# Mutating a nanobody against the heme-binding domain of SCS7

The target was the cytochrome b5 heme-binding domain of SCS7, the ceramide very long chain fatty acid hydroxylase of Saccharomyces cerevisiae.

Target sequence: LELFSKKTVQEHNTANDCWVTYQNRKIYDVTRFLSEHPGGDESILDYAGKDITEIMKDSDVHEHSDSAYEILEDEYLIGYLA

Starting nanobody, numbered sequentially along the chain: EVQLVESGGGLVQPGGSLTLSCAASGSVSGIIRMAWYRQAPGKKRELVAEITRRGSTNYMDSVKGRFTISRDNAKNSVYLQMNSLRAEDTAVYYCAAERFGLLRRPEQHWGQGTLVTVSS

Folding the sequences together gives this model.
């Protein structure tokens, strides 16, 4: 998997090209996820090109599960921050 | 959104076998778990079997060794092979899918159900 700068990640900040980081390390390309879930996950755009660690800790908004992290790793992980 | 279509239910004698199928369509890339539930008259809906994206399975105790859940990721389908059927297995069987939510709780999606009747 490739290393990317934070500046590069910040450039992927639109609905048609949306990257997010987790724990300031992992980079997920969630563009396809957004295109397949219109109306339900558009709040992701508020974090396009940004880190989602803190918002993913909100138990009222996001239920943590091993399966959720597995899908991020299996289908959306594209690299790491340098 | 996710649509689930079950098939394979019917009437079978005790000791018989049935295969239930469930095809998922729509926004399927976010499905993290598929499962079969059942509900008999006057009882709560109960988890029968589940399978994760990576293939880990879990079964209710009364069906272990008799039922097998499997998944075909290319067809976005899940199957329940039911062998050695008993009268107690009579129920409406529901396919369920849990869809990943990145910044929100996972959503459960349900099919309409398929009736399995085991009659002596």
């Amino acid at each position: 998997l490739e290393l990317f700068s934070k500046k590069t990640v910040q450039e992927h900040n639109t609905a048609n090209d949306c990257w997010v980081t987790y724990q300031n390390r992992k980079i997920y390309d969630v563009t396809r996820f957004l295109s397949e879930h219109p109306g339900g996950d558009e709040s992701i755009l508020d974090y396009a090109g940004k880190d989602i660690t803190e918002i993913m800790k909100d138990s009222d908004v996001h239920e943590h599960s091993d399966s959720a992290y597995e899908i991020l790793e299996d289908e959306y992980l594209i690299g790491y921050l340098a | 959104e996710v649509q689930l279509v079950e098939s394979g239910g019917g009437l079978v004698q005790p000791g018989g076998s049935l295969t239930l199928s469930c095809a998922a369509s729509g926004s399927v890339s976010g499905i993290i778990r598929m499962a079969w539930y059942r509900q008999a008259p006057g009882k709560k809906r109960e988890l029968v079997a589940e399978i994760t994206r990576r293939g880990s399975t879990n079964y209710m105790d009364s069906v272990k060794g008799r039922f097998t859940i499997s998944r075909d990721n290319a067809k976005n389908s899940v199957y329940l092979q039911m062998n050695s059927l008993r009268a107690e297995d009579t129920a409406v069987y529901y396919c369920a899918a849990e869809r990943f939510g990145l910044l929100r709780r996972p959503e459960q999606h349900w099919g309409q159900g398929t009736l399995v009747t085991v009659s002596s």

All structures and outcomes here were predicted by computation, and none was measured in an experiment.

## The three CDR loops

Step 1 altered the binder by I32E+R99L, placing an acid in CDR1 and removing a positive charge from CDR3. The starting design had no reliable pose on the target, so its residues had no assignable contacts. The predicted grip loosened slightly. The mutant had no reliable pose either, leaving the small loss unexplained.

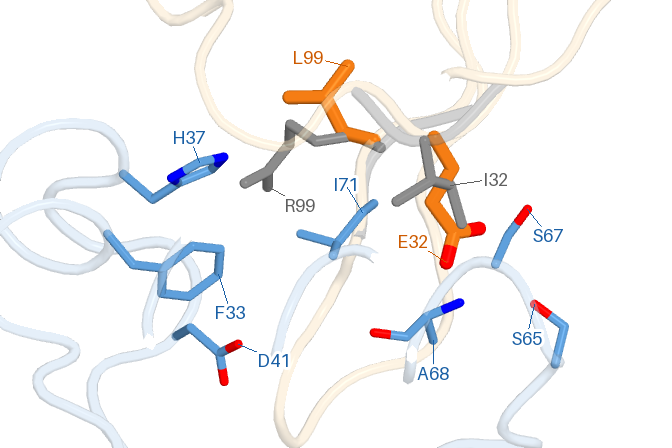
I32E+R99L near target H37, S65, S67 and I71, with old side chains in gray, new ones in orange and target residues in blue. These views use one predicted model apiece and draw its polar contacts as dashes; the text goes by what most predictions agree on, which may be fewer bonds.

Step 2 tried F100N+R104H on the starting design, exchanging an aromatic ring and an arginine in CDR3 for smaller polar groups. With these, the binder was predicted to grip worse. Losing hydrophobic surface may have hurt, but there was no dependable pose to check this against.

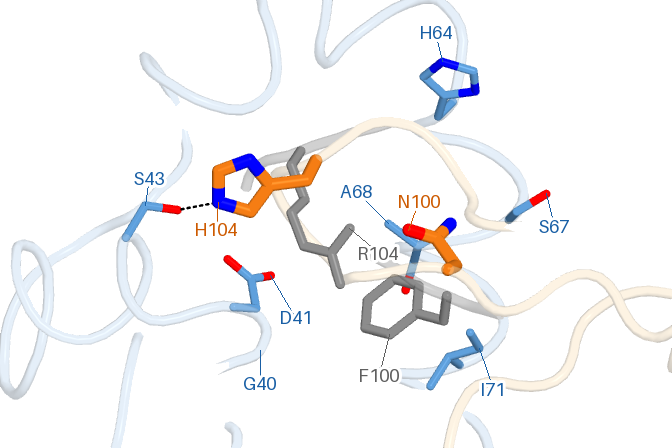
F100N+R104H with target G40, D41, A68 and I71.

Step 3 made R53V+L102N, replacing a CDR2 charge with a small hydrophobic group and a CDR3 leucine with an amide. The computed call was that binding went down. Placement on the target remained uncertain, as did the cause.

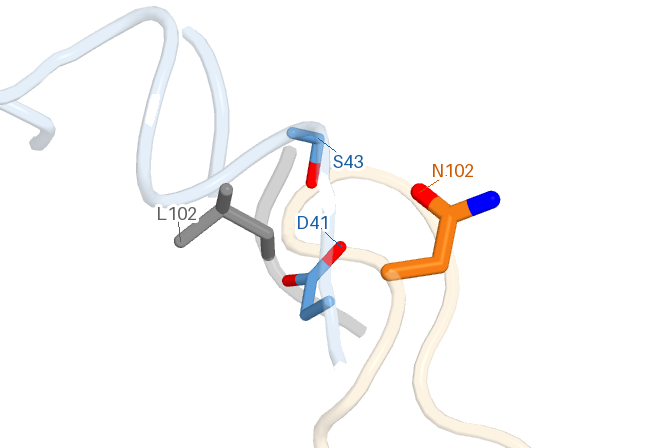
L102N near target D41 and S43, with the old binder laid onto the new pose.

Step 4 altered the starting design by R54H+R104Q, removing an arginine each from CDR2 and CDR3. The modelled grip stayed about as it was. No clear pose emerged, and the starting sequence remained the best design so far.

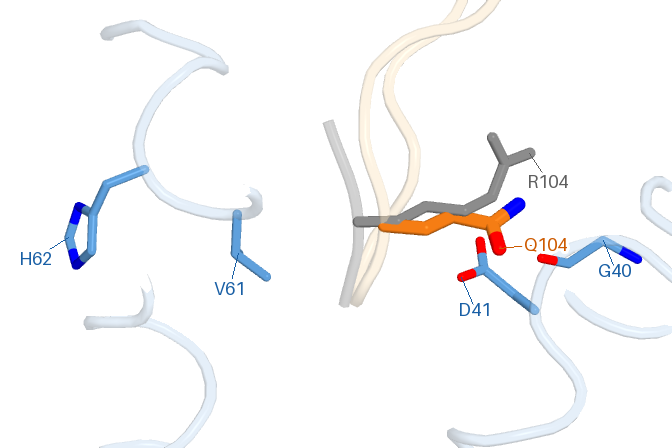
R104Q beside target G40, D41, V61 and H62.

## CDR2, CDR3 and the target's helices

Step 5 introduced S29T+R53Y, in CDR1 and CDR2, where neither old residue had a defined partner. With this pair, the binder was predicted to grip better, and it became the best design so far. A credible pose appeared: binder Y53 lay against target E70, I71 and D74 and hydrogen-bonded to D74 and E75, while binder T29 touched and hydrogen-bonded to target E36. Arginine might seem the natural partner for an acidic helix, but tyrosine could plausibly cover its hydrophobic I71 while still bonding to the acids. The two mutations were not tested apart.

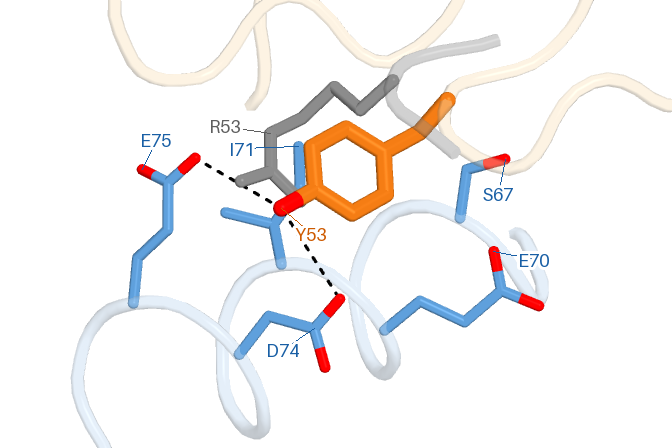
R53Y with target S67, E70, I71, D74 and E75.

Step 6 applied Y53N+L103T to that design. Binder Y53 held the helix contacts just described, and L103 rested on target I44, Y47 and I55. The prediction was that binding fell, and the pair was dropped. Binder N53 only grazed target I71, whereas T103 kept the leucine's partners and added hydrogen bonds to target D41 and S43. The new bonds apparently could not make up for smaller side chains at both sites.

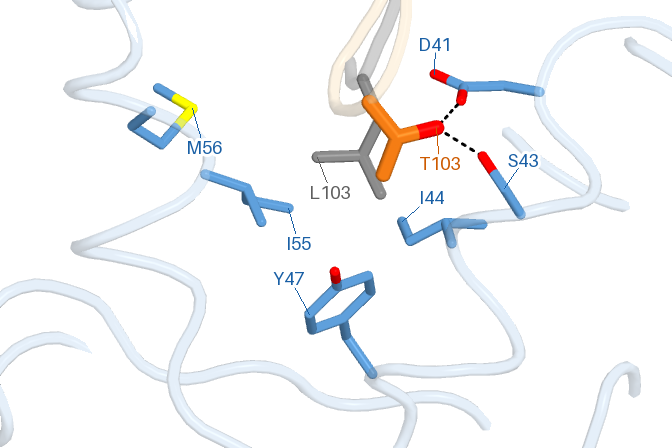
L103T among target D41, S43, I44, Y47 and I55.

## CDR1, CDR3 and the surface around target F33

Step 7 altered the binder by V28I+G30P+R105P. Binder V28 had no stable partner, G30 brushed target I71 and E75, and R105 brushed target D60 and V61. The predicted grip tightened, and all three mutations were carried forward. Binder P30 settled against target F33, I71 and Y76, while I28 just reached target H37 and P105 had no lasting contact. Binder T29 lost its hold on target E36. Proline at 30 probably filled a hydrophobic patch and may have stiffened CDR1, though its share of the gain was not isolated.

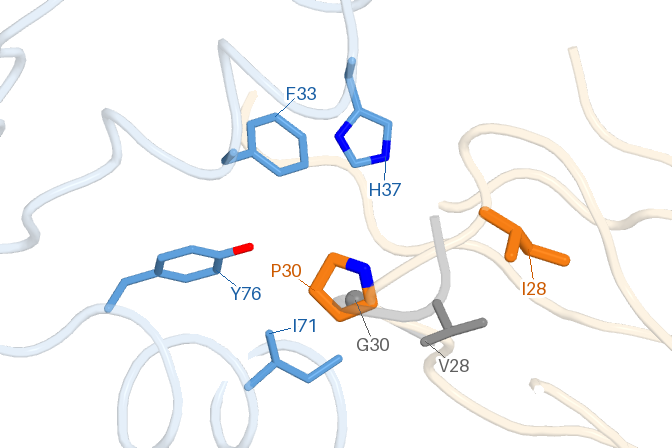
V28I+G30P with target F33, H37, I71 and Y76.

Step 8 tested I32R+G101S+P105H. Binder I32 lightly touched target S65, S67, A68 and I71, G101 made a backbone hydrogen bond to target H64, and P105 was unengaged. With these mutations, the modelled grip was worse, and they were set aside. Binder R32 hydrogen-bonded to target H62 and S65, S101 bonded to target D41 and H62, and H105 leaned on that same histidine. However, binder L102 lost target V30, and L103 lost target I55, suggesting that the polar contacts came at the expense of hydrophobic packing.

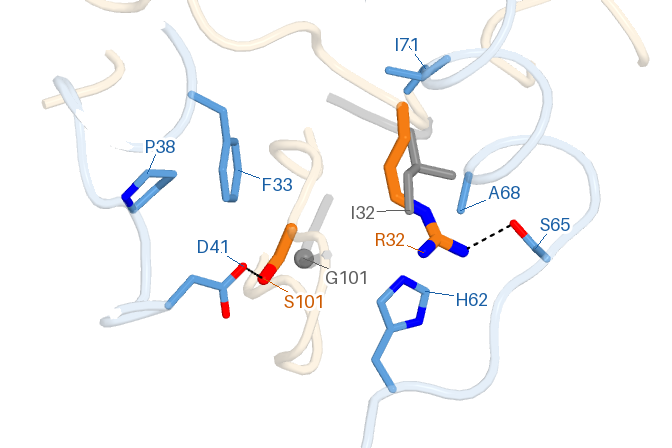
I32R+G101S near target D41, H62, S65 and I71.

Step 9 made T29S+P30F. Binder T29 had a backbone hydrogen bond to target H37, and P30 sat on target F33, I71 and Y76. The computed call was that binding dropped sharply. Binder F30 lay on target F33, E36 and H37, away from I71 and Y76, and S29 bonded to target E36. In CDR2, Y53 lost its hydrogen bond to target E75 and R54 its salt bridge to target D74. The phenyl ring may have been too large for the proline's site, shifting the neighboring loop too.

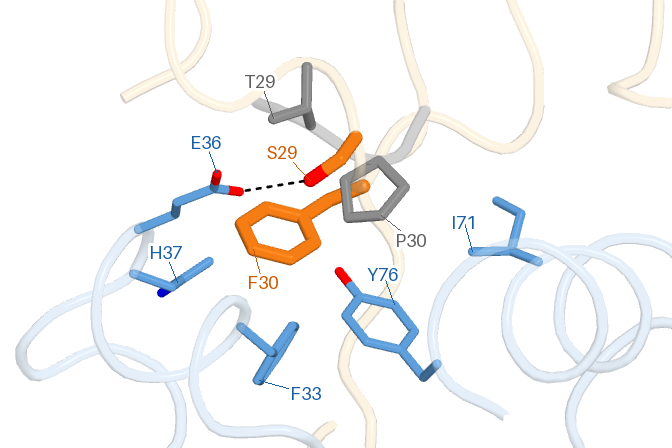
T29S+P30F with target F33, E36, H37, I71 and Y76.

Step 10 altered the step 7 design by P30L+L102V+R104N. Binder P30 occupied its hydrophobic patch, L102 nestled among target V30, F33, I44 and L72, and R104 lay along target G40 and D41. The predicted grip loosened greatly. Binder L30 reached target E75 but missed F33, and the shorter V102 no longer met target V30 or L72. Binder N104 gained hydrogen bonds to target D41 and S43. Poorer filling of the hydrophobic surface was a likely cause, although the blame could not be divided.

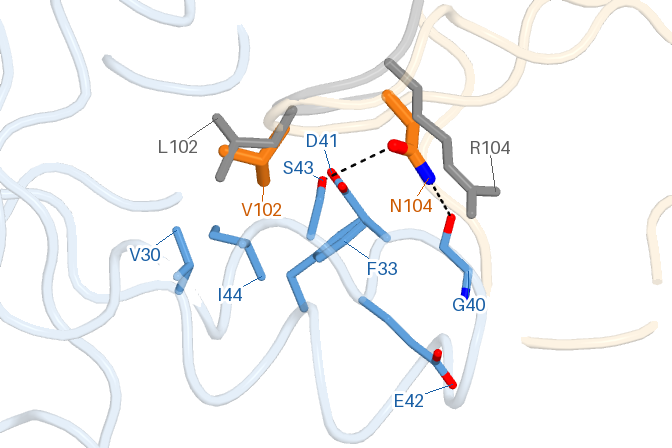
L102V+R104N among target V30, F33, D41, S43 and I44.

## Around target H37 and the S67 to Y76 stretch

Step 11 tried S27L+T52Q. Binder S27 made a backbone hydrogen bond to target H37, and T52 skimmed target S67. With this pair, the binder was expected to grip about the same, so the step 7 design stayed. Binder L27 had no consistent contact, while Q52 hydrogen-bonded to target S67. The loss and gain may have cancelled, or both may have mattered little.

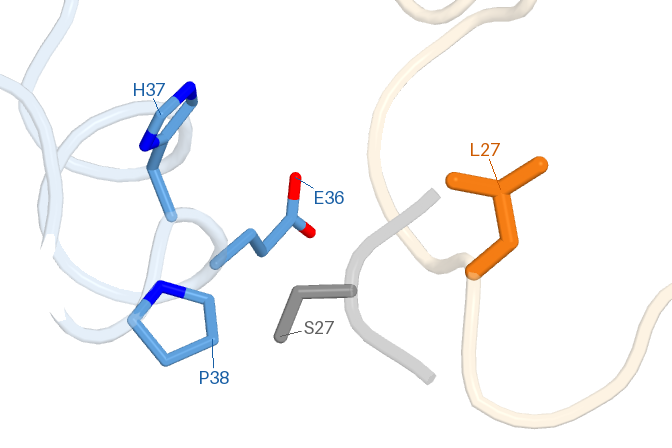
S27L near target E36, H37 and P38.

Step 12 introduced I32Y+Y53R+R54K. Binder I32 loosely met the surface around target S67, Y53 covered target E70, I71 and D74 and bonded to E75, and R54 touched target E70 and formed a salt bridge with D74. Predicted binding fell steeply. The binder no longer had a trustworthy pose, so no new contacts could be read. Every design with arginine at 53 shared that problem, which pointed to the lost tyrosine without clearing the other two mutations.

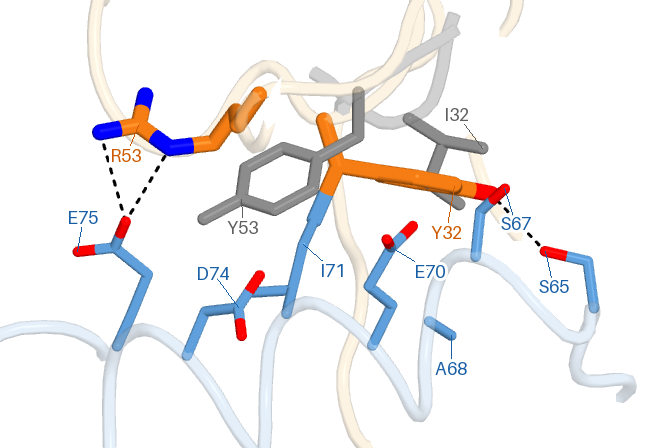
I32Y+Y53R with target S65, S67, E70, I71, D74 and E75.

Step 13 altered the best design so far by R54Y+G101K. Binder R54 paired with target D74, and the G101 backbone bonded to target H64. The computed grip loosened, and neither mutation was kept. Both new residues found partners: Y54 lay on target E70, I71 and D74 with hydrogen bonds, and K101 bonded to target H37 and formed a salt bridge with E42. Yet binder Y53 lost its packing on target E70 and D74, and P30 left target Y76. The second tyrosine seemed to compete with the first for the same surface.

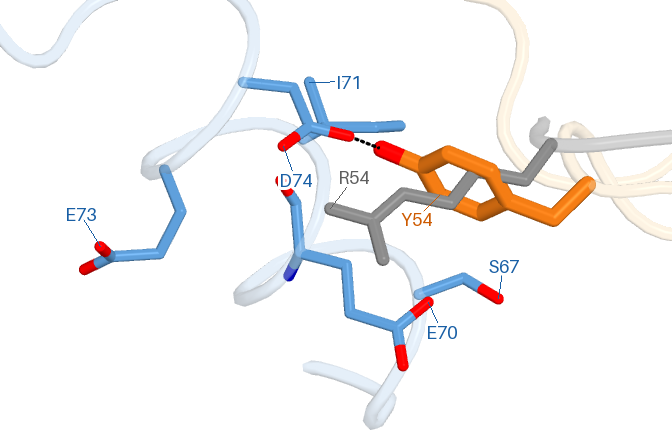
R54Y beside target E70, I71, E73 and D74.

Step 14 made R99H+G101V. Binder R99 rested on target H37, and G101 had its backbone bond to target H64. With these mutations, the modelled grip was about the same, and they were not adopted. Binder H99 made no persistent contact, and V101 pressed against target F33 and H37. Binder R104 meanwhile lost its bond to target G40 and its packing on D41, perhaps offsetting what the valine added.

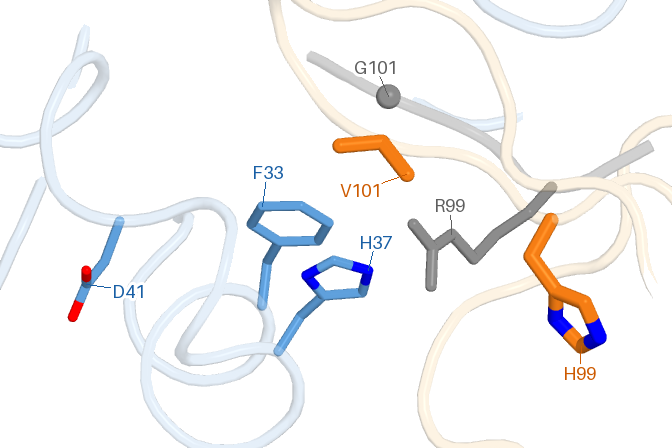
R99H+G101V with target F33, H37 and D41.

Step 15 applied I32E+R99L, the pair from step 1, to the step 7 design. Here binder I32 made only glancing contact with target S65, S67, A68 and I71, and R99 lay on target H37. The computed call was that binding went up, giving a new best design so far. Binder E32 hydrogen-bonded to target S65, made a backbone bond to S67 and fitted against S67, A68 and I71. Binder L99 had no steady partner, but E107 now bonded to target H37, and L103 reached target M56. The pair had been slightly unfavorable in the starting design, so its benefit probably depended on the loops already being positioned.

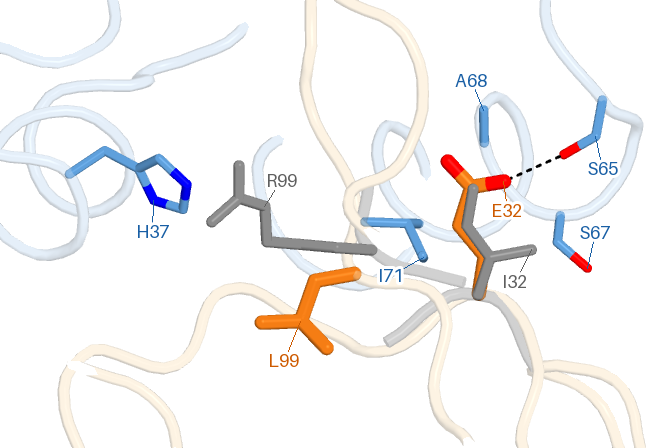
I32E+R99L near target H37, S65, S67, A68 and I71.

Step 16 altered that design by E32D+Y53M+P105L. Binder E32 bonded to target S65 and S67, Y53 spanned target S67, E70, I71 and D74 and bonded to E75, and P105 now touched target H62. The predicted grip loosened greatly, and the mutations were discarded. Binder D32 lost target S65 and A68, M53 kept only target I71, and L105 still met target H62. Aspartate was probably too short, and methionine lacked both the tyrosine's broad ring and its hydroxyl.

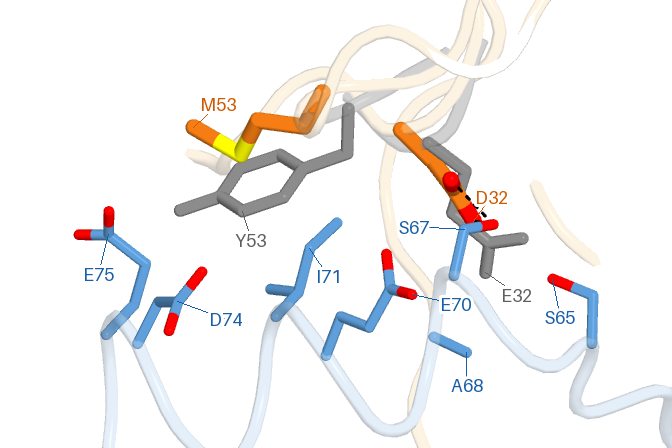
E32D+Y53M with target S65, S67, I71, D74 and E75.

## CDR3 between target D41 and I71

Step 17 tested F100V+R104E. Binder F100 sat among target F33, A68, I71, L72 and Y76, while R104 bonded to the target G40 backbone and formed a salt bridge with D41. With this pair, the binder was predicted to grip far worse. Binder V100 reached only target A68 and I71, and E104 put a negative charge beside target D41. Lost packing and charge repulsion probably both contributed.

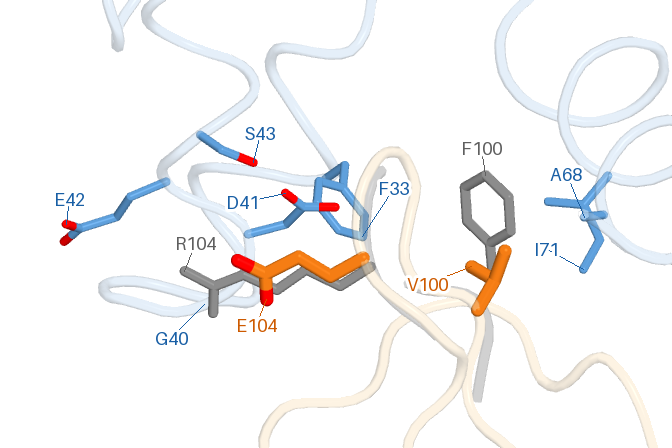
F100V+R104E among target F33, G40, D41, A68 and I71.

## The whole interface

The best design overall came from step 15 and carried V28I+S29T+G30P+I32E+R53Y+R99L+R105P. It was predicted to bind far better than the start, with a confidently modelled interface.

Final sequence: EVQLVESGGGLVQPGGSLTLSCAASGSITPIERMAWYRQAPGKKRELVAEITYRGSTNYMDSVKGRFTISRDNAKNSVYLQMNSLRAEDTAVYYCAAELFGLLRPPEQHWGQGTLVTVSS

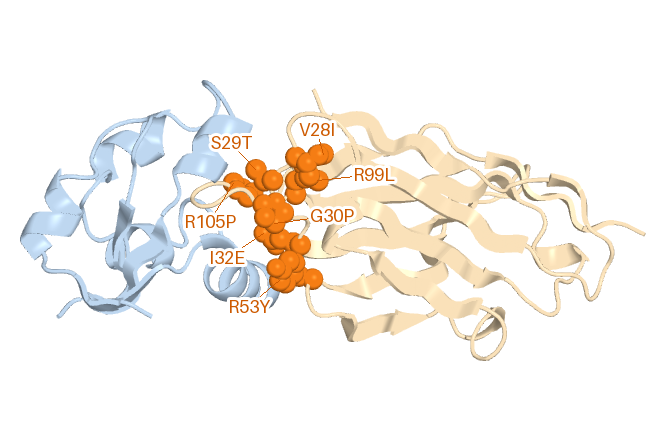
The final complex, with the target in pale blue, the binder in pale orange and side chains that differ from the start as orange spheres.

The predictions favored a binder that covered the target's hydrophobic surface with well-sized side chains. In CDR3 this meant an aromatic ring at 100 against target F33, I71 and Y76, a leucine at 102 reaching target V30 and I44, and a leucine at 103 by target Y47, I55 and M56. In CDR1, a compact proline at 30 lay against target I71 and Y76.

Around that core, they favored tyrosine at binder position 53 for the acidic helix, glutamate at 32 to reach target S65, and arginines at 54 and 104 opposite target D74 and D41. Binder T29 and E107 met target H37, and P105 met target H62.

The predictions went against designs that shortened the hydrophobic CDR3 residues, enlarged P30, replaced or crowded Y53, or set an acid beside target D41. Extra hydrogen bonds often failed to compensate for lost packing. Because every step combined mutations, these preferences remained inferences about individual positions.